Q: How does an antibody grip a site that mixes a small hydrophobic patch with a serine-rich loop and charges of both signs? That is the problem posed by this Roadblock/LAMTOR2 domain-containing protein.

The target sequence: MAQVTSIANEEIETLLSRLQTKQTVQSVLVLERQTGSIIRSSGSIASRSNEDLVTEYAGMVWNFLKSAEDLVNGMNEDDALKLLRVRTKMHELCIVPDPKFLLIVIHDTPQA

The starting Fv: VH: QITLKESGPTLVKPTQTLTLTCTFSGFSSSYIFVKYSWIRQPPGKALEWLASIGFMNRQGYNPSLKSRLTVTKDTSKNQVVLTMTNMDPVDTATYYCARQLENAFDYWGQGTLVTVSS VL: DIQMTQSPSSLSTSVGDRVTITCRASQDISKYLAWYQQKPGKAPKLLIYQATKLQSGVASRFSGSGSGTDFTFTISSLQPEDVATYFCQQSDLWPLTFGQGTKLEIK

Backbone model:
Amino acid sequence: MAQVTSIANEEIETLLSRLQTKQTVQSVLVLERQTGSIIRSSGSIASRSNEDLVTEYAGMVWNFLKSAEDLVNGMNEDDALKLLRVRTKMHELCIVPDPKFLLIVIHDTPQA
Amino acid sequence: QITLKESGPTLVKPTQTLTLTCTFSGFSSSYIFVKYSWIRQPPGKALEWLASIGFMNRQGYNPSLKSRLTVTKDTSKNQVVLTMTNMDPVDTATYYCARQLENAFDYWGQGTLVTVSS
Amino acid sequence: DIQMTQSPSSLSTSVGDRVTITCRASQDISKYLAWYQQKPGKAPKLLIYQATKLQSGVASRFSGSGSGTDFTFTISSLQPEDVATYFCQQSDLWPLTFGQGTKLEIK
């Protein structure tokens, strides 16, 4: 239990370090896969003044992901959602589910 | 091309309630956590943040003034409204509406001077 | 509350000179620091956000550095139009707070 949690945290730290070197990455959220609780946050949203906002946002992404997973599994129960990408005019959300955590990367939308 | 414009009274008597409206337009760019804020500046003095409203109408207030402040947003009218009760001459200041993005205020209204006097 | 202290409070220098203004936060604010320019009778204009990032449309002679508690704002070569008051602002913790300003003049 504690050993597995410690190893997972180290993996998350390594991933966050790599993502933060990319100029187009604005923010990263890492959620616990079963509960949707925020494990880590980084970038523009990680300020203490954003804590309540980020918590609500994470909950909305969590519910959105569940609907997307239901769609994929409903079409073929042997299938699994691997990537959910939401592109807006100025931002792109890259949502990567994993058995242990959920990675949400907010980055610049490619220029038109 | 984001514009913000403050409107409301420029003269208020002590004890009265101030209501200011910020009308915003030009949403050609969407950012993930946009907030609208009220900031004031007494003549010759530092800026003071008053209140913010943003995602899901979540509000932030300056704790020293929280009991006197209310901020609301009407997205159908592109308006943010500040209400400040029990005005006092020390509240004389230029009141700005600003957009908060990337942990900074990237666009400001022109400001409106509110004078509190008998 | 996080107090923001700027130094110097005023500065008079010549066109073409390098200008440096510092801002100190009373506690660690990570990189959540912005710099603004304000001319008399006008609203502030954002120059630098997240301590080091240049706002779109802002001249490249403006720059920022630092993290934690100590931050620096620099104009590499002062221009006549840069006469203004400059403010830092932290956005890490409520309430959001501003420095008292640095008034920049040309000799």

A: It needs nonpolar packing, hydrogen bonds and complementary charges, each in the right place. None of these binders has been made or tested; all structures and outcomes are predictions. Numbering runs sequentially along each chain, and binder residues are marked VH or VL.

Q: VL Lys31, in CDR-L1, only grazes target Gly43. True or false: VL Lys31Glu strengthens binding.

A: False; predicted binding is essentially unchanged. The glutamate has no lasting contact, although VH Glu102 and VL Gln50 pick up contacts with target Ser44. Charge seems to matter little at this edge, and the starting design remains the current lead.

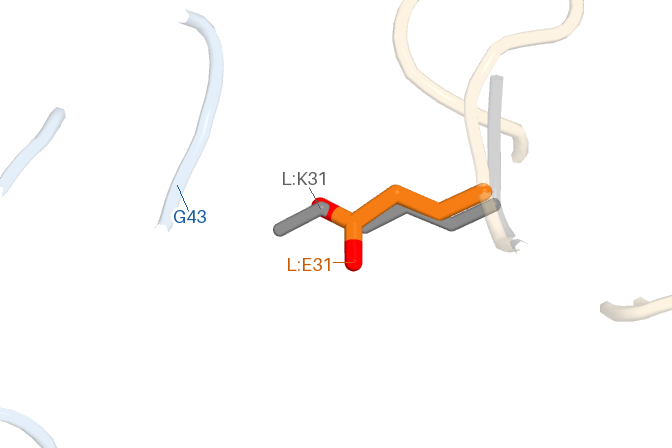
VL Lys31Glu beside target Gly43, with the old side chain gray, the new one orange and the target blue. Throughout, dashed lines are the polar contacts of just the one model drawn; the discussion ignores those that don't recur across predictions.

Q: VH Tyr36, in CDR-H1, makes no stable contact with the target. Would VH Tyr36Leu tighten or loosen the grip?

A: Tighten it, by prediction, so this variant becomes the current lead. Leucine also stays off the target. Elsewhere, VH Glu102 settles against target Ser44 and VL Tyr32 hydrogen-bonds to the backbone of target Ser47, while VH Phe55 loses target Leu53 and Tyr57. The benefit may be indirect, with a smaller side chain letting the loops sit differently.

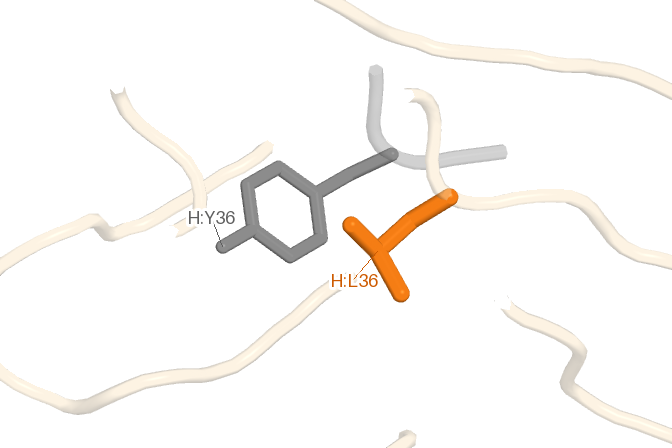
VH Tyr36Leu, with no target residue near enough to draw.

Q: VH Phe55, in CDR-H2, now rests against target Glu56 and Met60. After VH Phe55Tyr, how well does the antibody bind?

A: Less well, the predictions say, so phenylalanine stays. Tyrosine keeps target Glu56 but loses Met60. Its hydroxyl may be a poor neighbor for the nonpolar methionine.

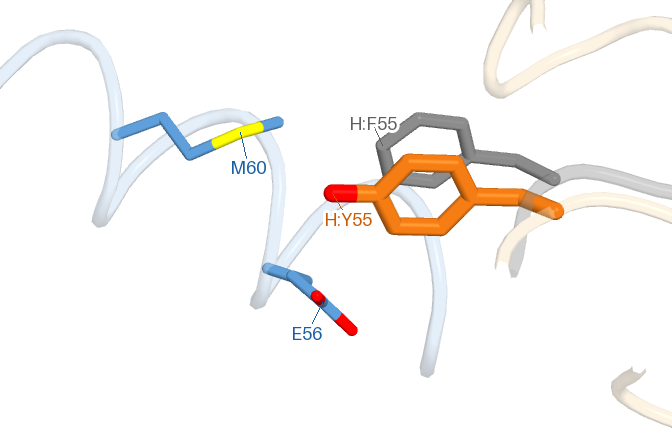
VH Phe55Tyr with target Glu56 and Met60.

Q: Next door, VH Met56 just brushes target Glu56. True or false: VH Met56Lys strengthens binding.

A: True, predicted binding improves, and the edit joins the current lead. Lysine lies along target Glu56 and forms a salt bridge with it. The likely advantage is that it keeps a long, flexible chain while adding a positive charge near the carboxylate.

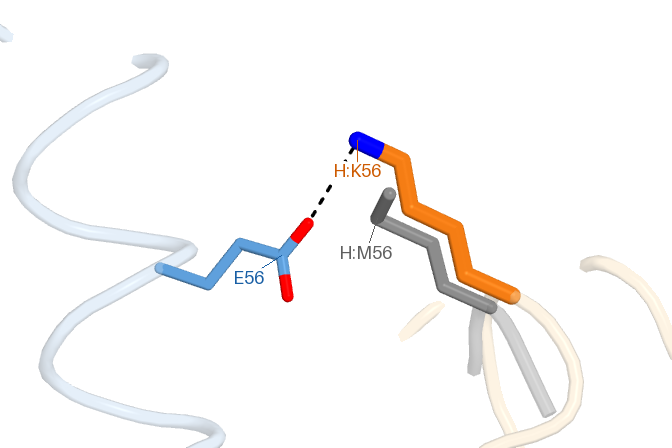
VH Met56Lys with target Glu56.

Q: With that lysine in place, VH Phe55 still touches target Glu56 and Met60. Would VH Phe55Tyr tighten or loosen the grip here?

A: Loosen it, in the model, and the current lead stands. The contact with target Met60 disappears again, and a new one between VH Phe33 and target Val54 apparently does not compensate.

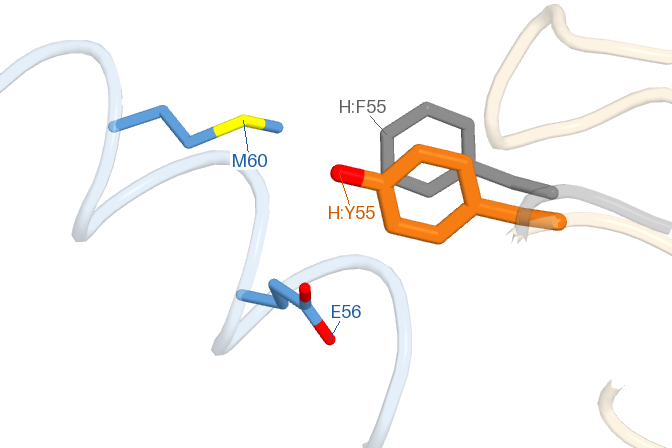
VH Phe55Tyr beside target Glu56 and Met60.

Q: VL Tyr49 is a framework residue with no persistent target contact. After VL Tyr49Gln, how well does the antibody bind?

A: It is expected to bind better, and this variant becomes the current lead. Glutamine does not engage the target either, but the interface shifts. VH Phe33 gains target Val54, VH Phe55 regains target Leu53, and VH Glu102 hydrogen-bonds to target Ser44. Meanwhile VH Lys35 loses its hydrogen bond to target Asn50, and VH Asn103 loses packing with target Ser44 and a hydrogen bond to Ser47. Better seating on the hydrophobic patch is a plausible explanation.

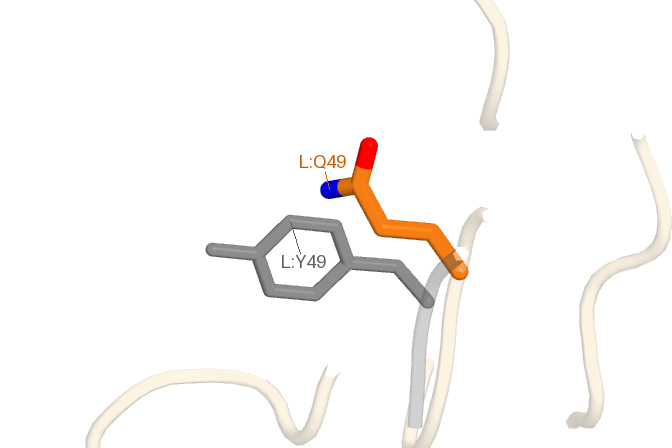
VL Tyr49Gln, with no target residue close enough to show.

Q: VH Phe55 now lies against target Leu53 and Glu56. True or false: VH Phe55Tyr strengthens binding in this setting.

A: False; computed binding is about the same, and phenylalanine is retained. Tyrosine keeps both contacts. Its earlier penalty may be absent because there is no longer a steady contact with target Met60 to lose.

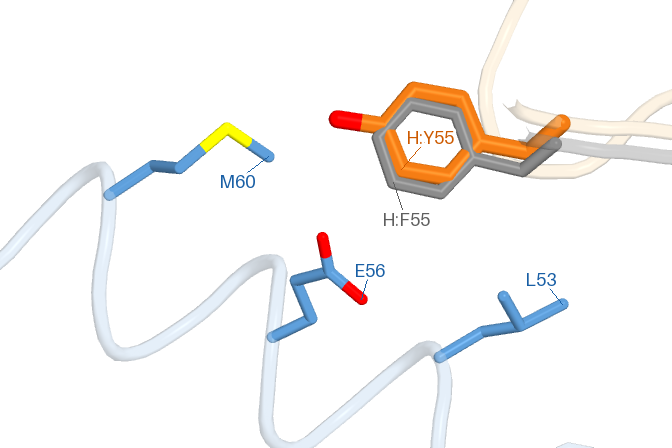
VH Phe55Tyr with target Leu53, Glu56 and Met60.

Q: VL Lys31 still skims target Gly43. Would a hydrophobic replacement, VL Lys31Ile, tighten or loosen the grip?

A: Neither, by prediction, so the current lead is unchanged. Isoleucine makes no stable contact, presumably because no nonpolar target surface lies within its reach.

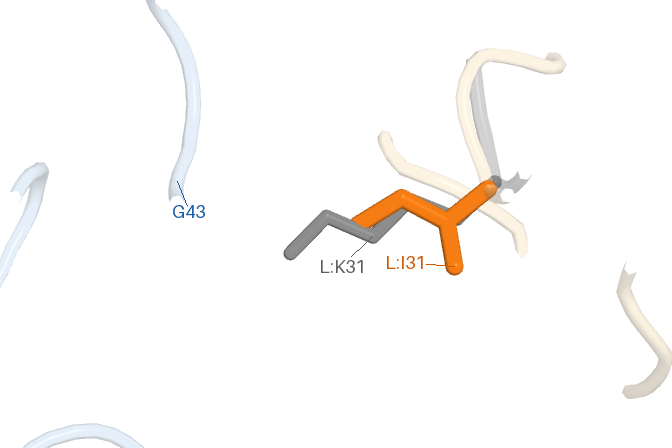
VL Lys31Ile with target Gly43.

Q: VH Tyr31, in CDR-H1, leans on target His91. After VH Tyr31Ser, how well does the antibody bind?

A: Predicted binding is far weaker, and tyrosine stays. Serine loses hold of the target. VH Phe33 picks up target His91 but gives up Val54. VH Glu102 loses target Ile45 and its backbone hydrogen bond to Asn50, which bonds to VH Asn103 instead. Serine is probably too small to replace the ring against the histidine.

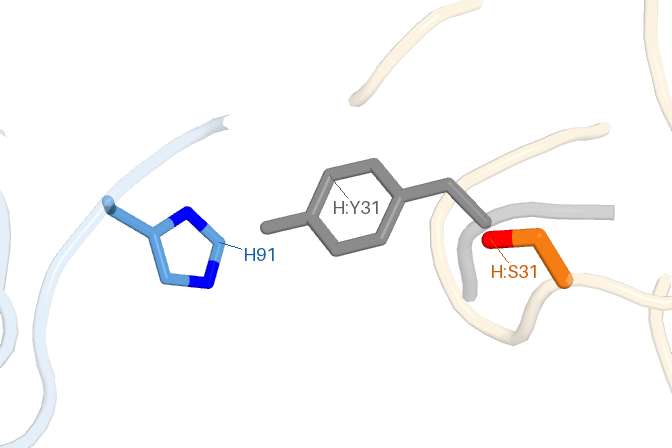
VH Tyr31Ser with target His91.

Q: True or false: VH Tyr31Glu, which replaces that same ring on target His91 with an acidic side chain, strengthens binding.

A: False; modelled binding gets much weaker, and the edit is dropped. Glutamate only brushes target Met90, and target Asn50 again trades VH Glu102 for VH Asn103. Both replacements lose the histidine contact, which suggests that aromatic packing is what this position supplies.

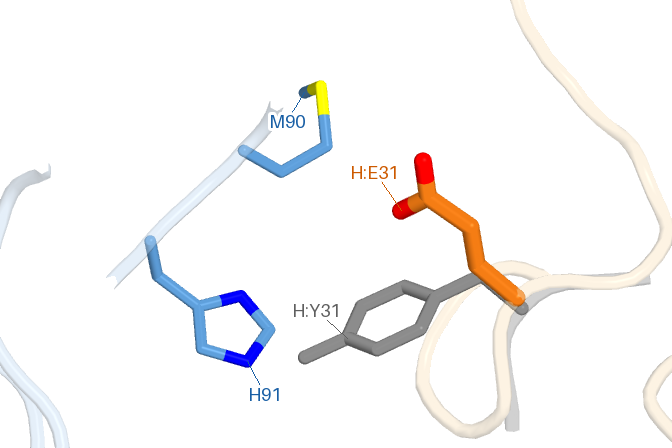
VH Tyr31Glu with target Met90 and His91.

Q: VL Trp94, in CDR-L3, sits against target Ser49 and hydrogen-bonds to its backbone. Would VL Trp94Phe tighten or loosen the grip?

A: Likely neither, according to the predictions, and the current lead keeps tryptophan. Phenylalanine preserves the packing but has no ring NH to donate the hydrogen bond. That bond therefore seems to contribute little.

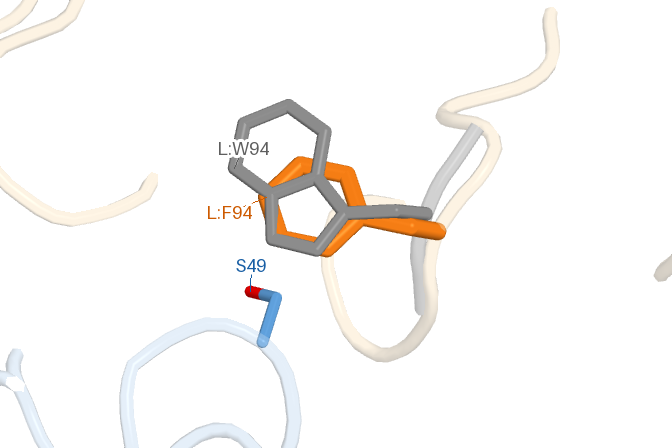
VL Trp94Phe with target Ser49.

Q: VL Tyr32, in CDR-L1, covers target Ala46 and Ser47 and hydrogen-bonds to the backbone of Gly43. After VL Tyr32Leu, how well does the antibody bind?

A: It is predicted to bind less well, so the edit is not kept. Leucine retains only target Ser47. Other contacts appear: VH Lys35 with target Asn50, VH Asn103 with target Ser44, and VL Gln27 with target Arg48. They seem not to make up for a broad ring whose hydroxyl reaches the loop backbone.

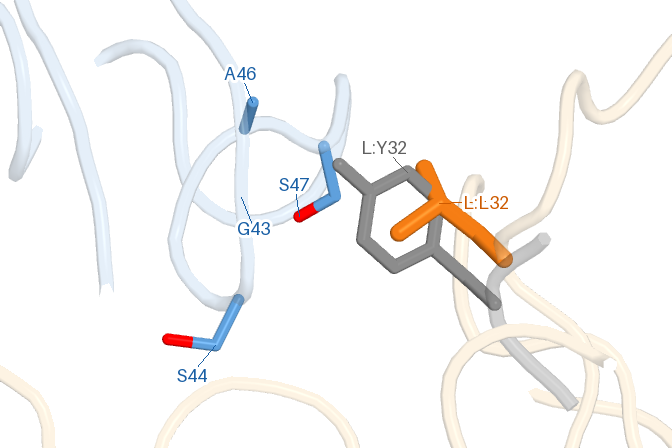
VL Tyr32Leu with target Gly43, Ser44, Ala46 and Ser47.

Q: VL Lys31Gly removes the side chain that grazes target Gly43. True or false: it strengthens binding.

A: False; expected binding hardly moves, and lysine remains. Glycine has no steady contact. With acidic, hydrophobic and absent side chains all tolerated, this position appears to carry little of the interface.

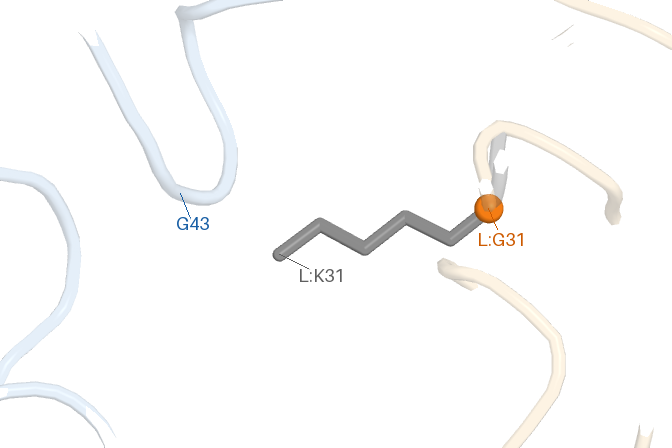
VL Lys31Gly with target Gly43.

Q: VL Gln50, in CDR-L2, rests on target Ser44. Would shortening it through VL Gln50Asn tighten or loosen the grip?

A: Loosen it, in the model, so glutamine stays. Asparagine still touches target Ser44, so the local contact does not explain the loss. The cause may lie in CDR-H3, where VH Glu102 loses its backbone hydrogen bond to target Asn50 while VH Asn103 gains bonds to target Ser47 and Asn50.

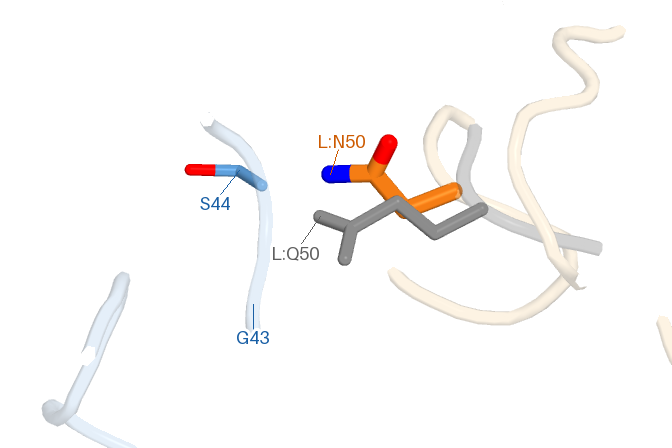
VL Gln50Asn with target Gly43 and Ser44.

Q: VL Leu93, in CDR-L3, lies against target Arg48. After VL Leu93His, how well does the antibody bind?

A: About as well as before, by prediction, and the current lead holds. Histidine only skims target Arg48 and Ser49, while VL Asp28 exchanges its backbone hydrogen bond to that arginine for a salt bridge. The changes may roughly cancel.

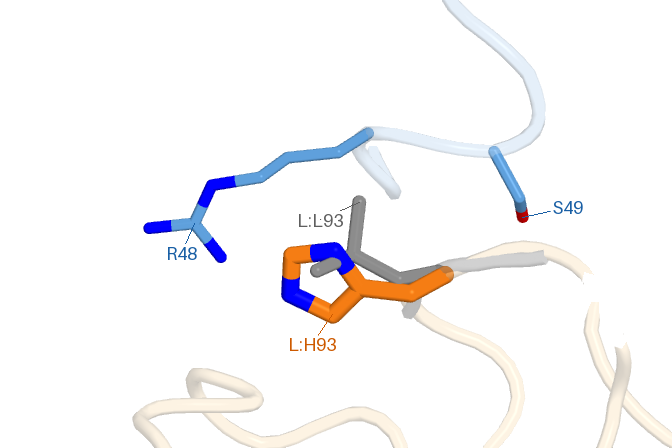
VL Leu93His with target Arg48 and Ser49.

Q: VL Tyr32 still spans target Gly43, Ala46 and Ser47. True or false: VL Tyr32Arg strengthens binding.

A: False; predicted binding falls sharply, and tyrosine is kept. Arginine touches target Ala46 and Ser47 but bonds to the backbone of Ala46 instead of Gly43. Hydrogen bonds reshuffle widely: VH Glu102 loses target Asn50, VH Asn103 moves from target Ser44 to Ser47, VL Gln27 replaces VL Asp28 at target Arg48, and VL Lys53 reaches the backbone of target Val25. Like leucine, arginine lacks the ring and the bond to target Gly43, and its charge may disturb the fit further.

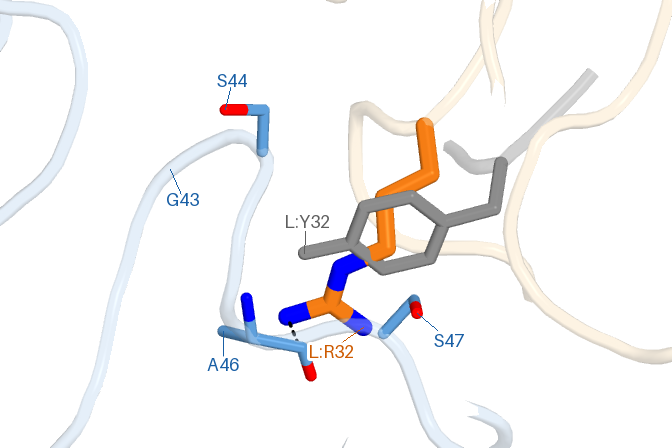
VL Tyr32Arg with target Gly43, Ser44, Ala46 and Ser47.

Q: Which variant ranks highest overall?

A: The one carrying VH Tyr36Leu/Met56Lys and VL Tyr49Gln. It is predicted to bind far better than the start, with moderate confidence in the modelled interface.

Its sequence: VH: QITLKESGPTLVKPTQTLTLTCTFSGFSSSYIFVKLSWIRQPPGKALEWLASIGFKNRQGYNPSLKSRLTVTKDTSKNQVVLTMTNMDPVDTATYYCARQLENAFDYWGQGTLVTVSS VL: DIQMTQSPSSLSTSVGDRVTITCRASQDISKYLAWYQQKPGKAPKLLIQQATKLQSGVASRFSGSGSGTDFTFTISSLQPEDVATYFCQQSDLWPLTFGQGTKLEIK

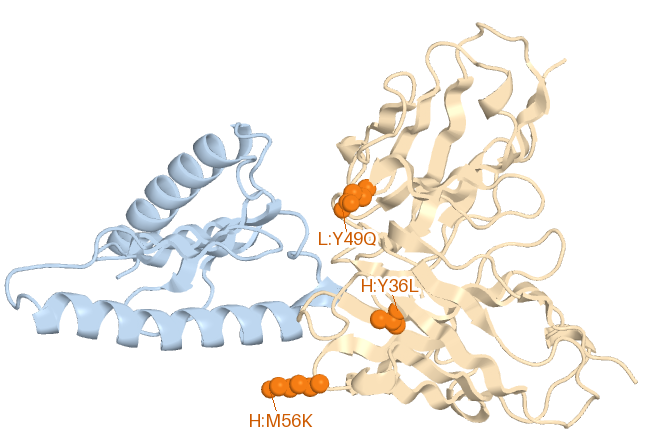
The final complex, with the target pale blue, the binder pale orange and the side chains that differ from the start as orange spheres.

Q: What does this target want from a binder?

A: The predictions favor two tyrosines: VH Tyr31 against target His91, and VL Tyr32 across the target loop from Gly43 to Ser47. They also favor positive charge at target Glu56, where VH Lys56 joins VH Arg58, and glutamine at VL position 50 beside target Ser44. Away from direct contact, VH Leu36 and VL Gln49 are preferred to tyrosines.

In the model, nonpolar VH Ile32, Phe33 and Phe55 cover the patch formed by target Ile45, Leu53, Val54 and Tyr57. VL Asp92 pairs with target Arg48, and VH Glu102 and Asn103 hydrogen-bond to target Ser44. Of these binder residues, only VH Phe55 is varied, so the others' roles rest on contacts alone.

VL positions 31, 93 and 94 tolerate the replacements considered, with no predicted gain. The predictions argue against serine or glutamate at VH 31, leucine and especially arginine at VL 32, asparagine at VL 50, and tyrosine at VH 55 when that ring meets target Met60.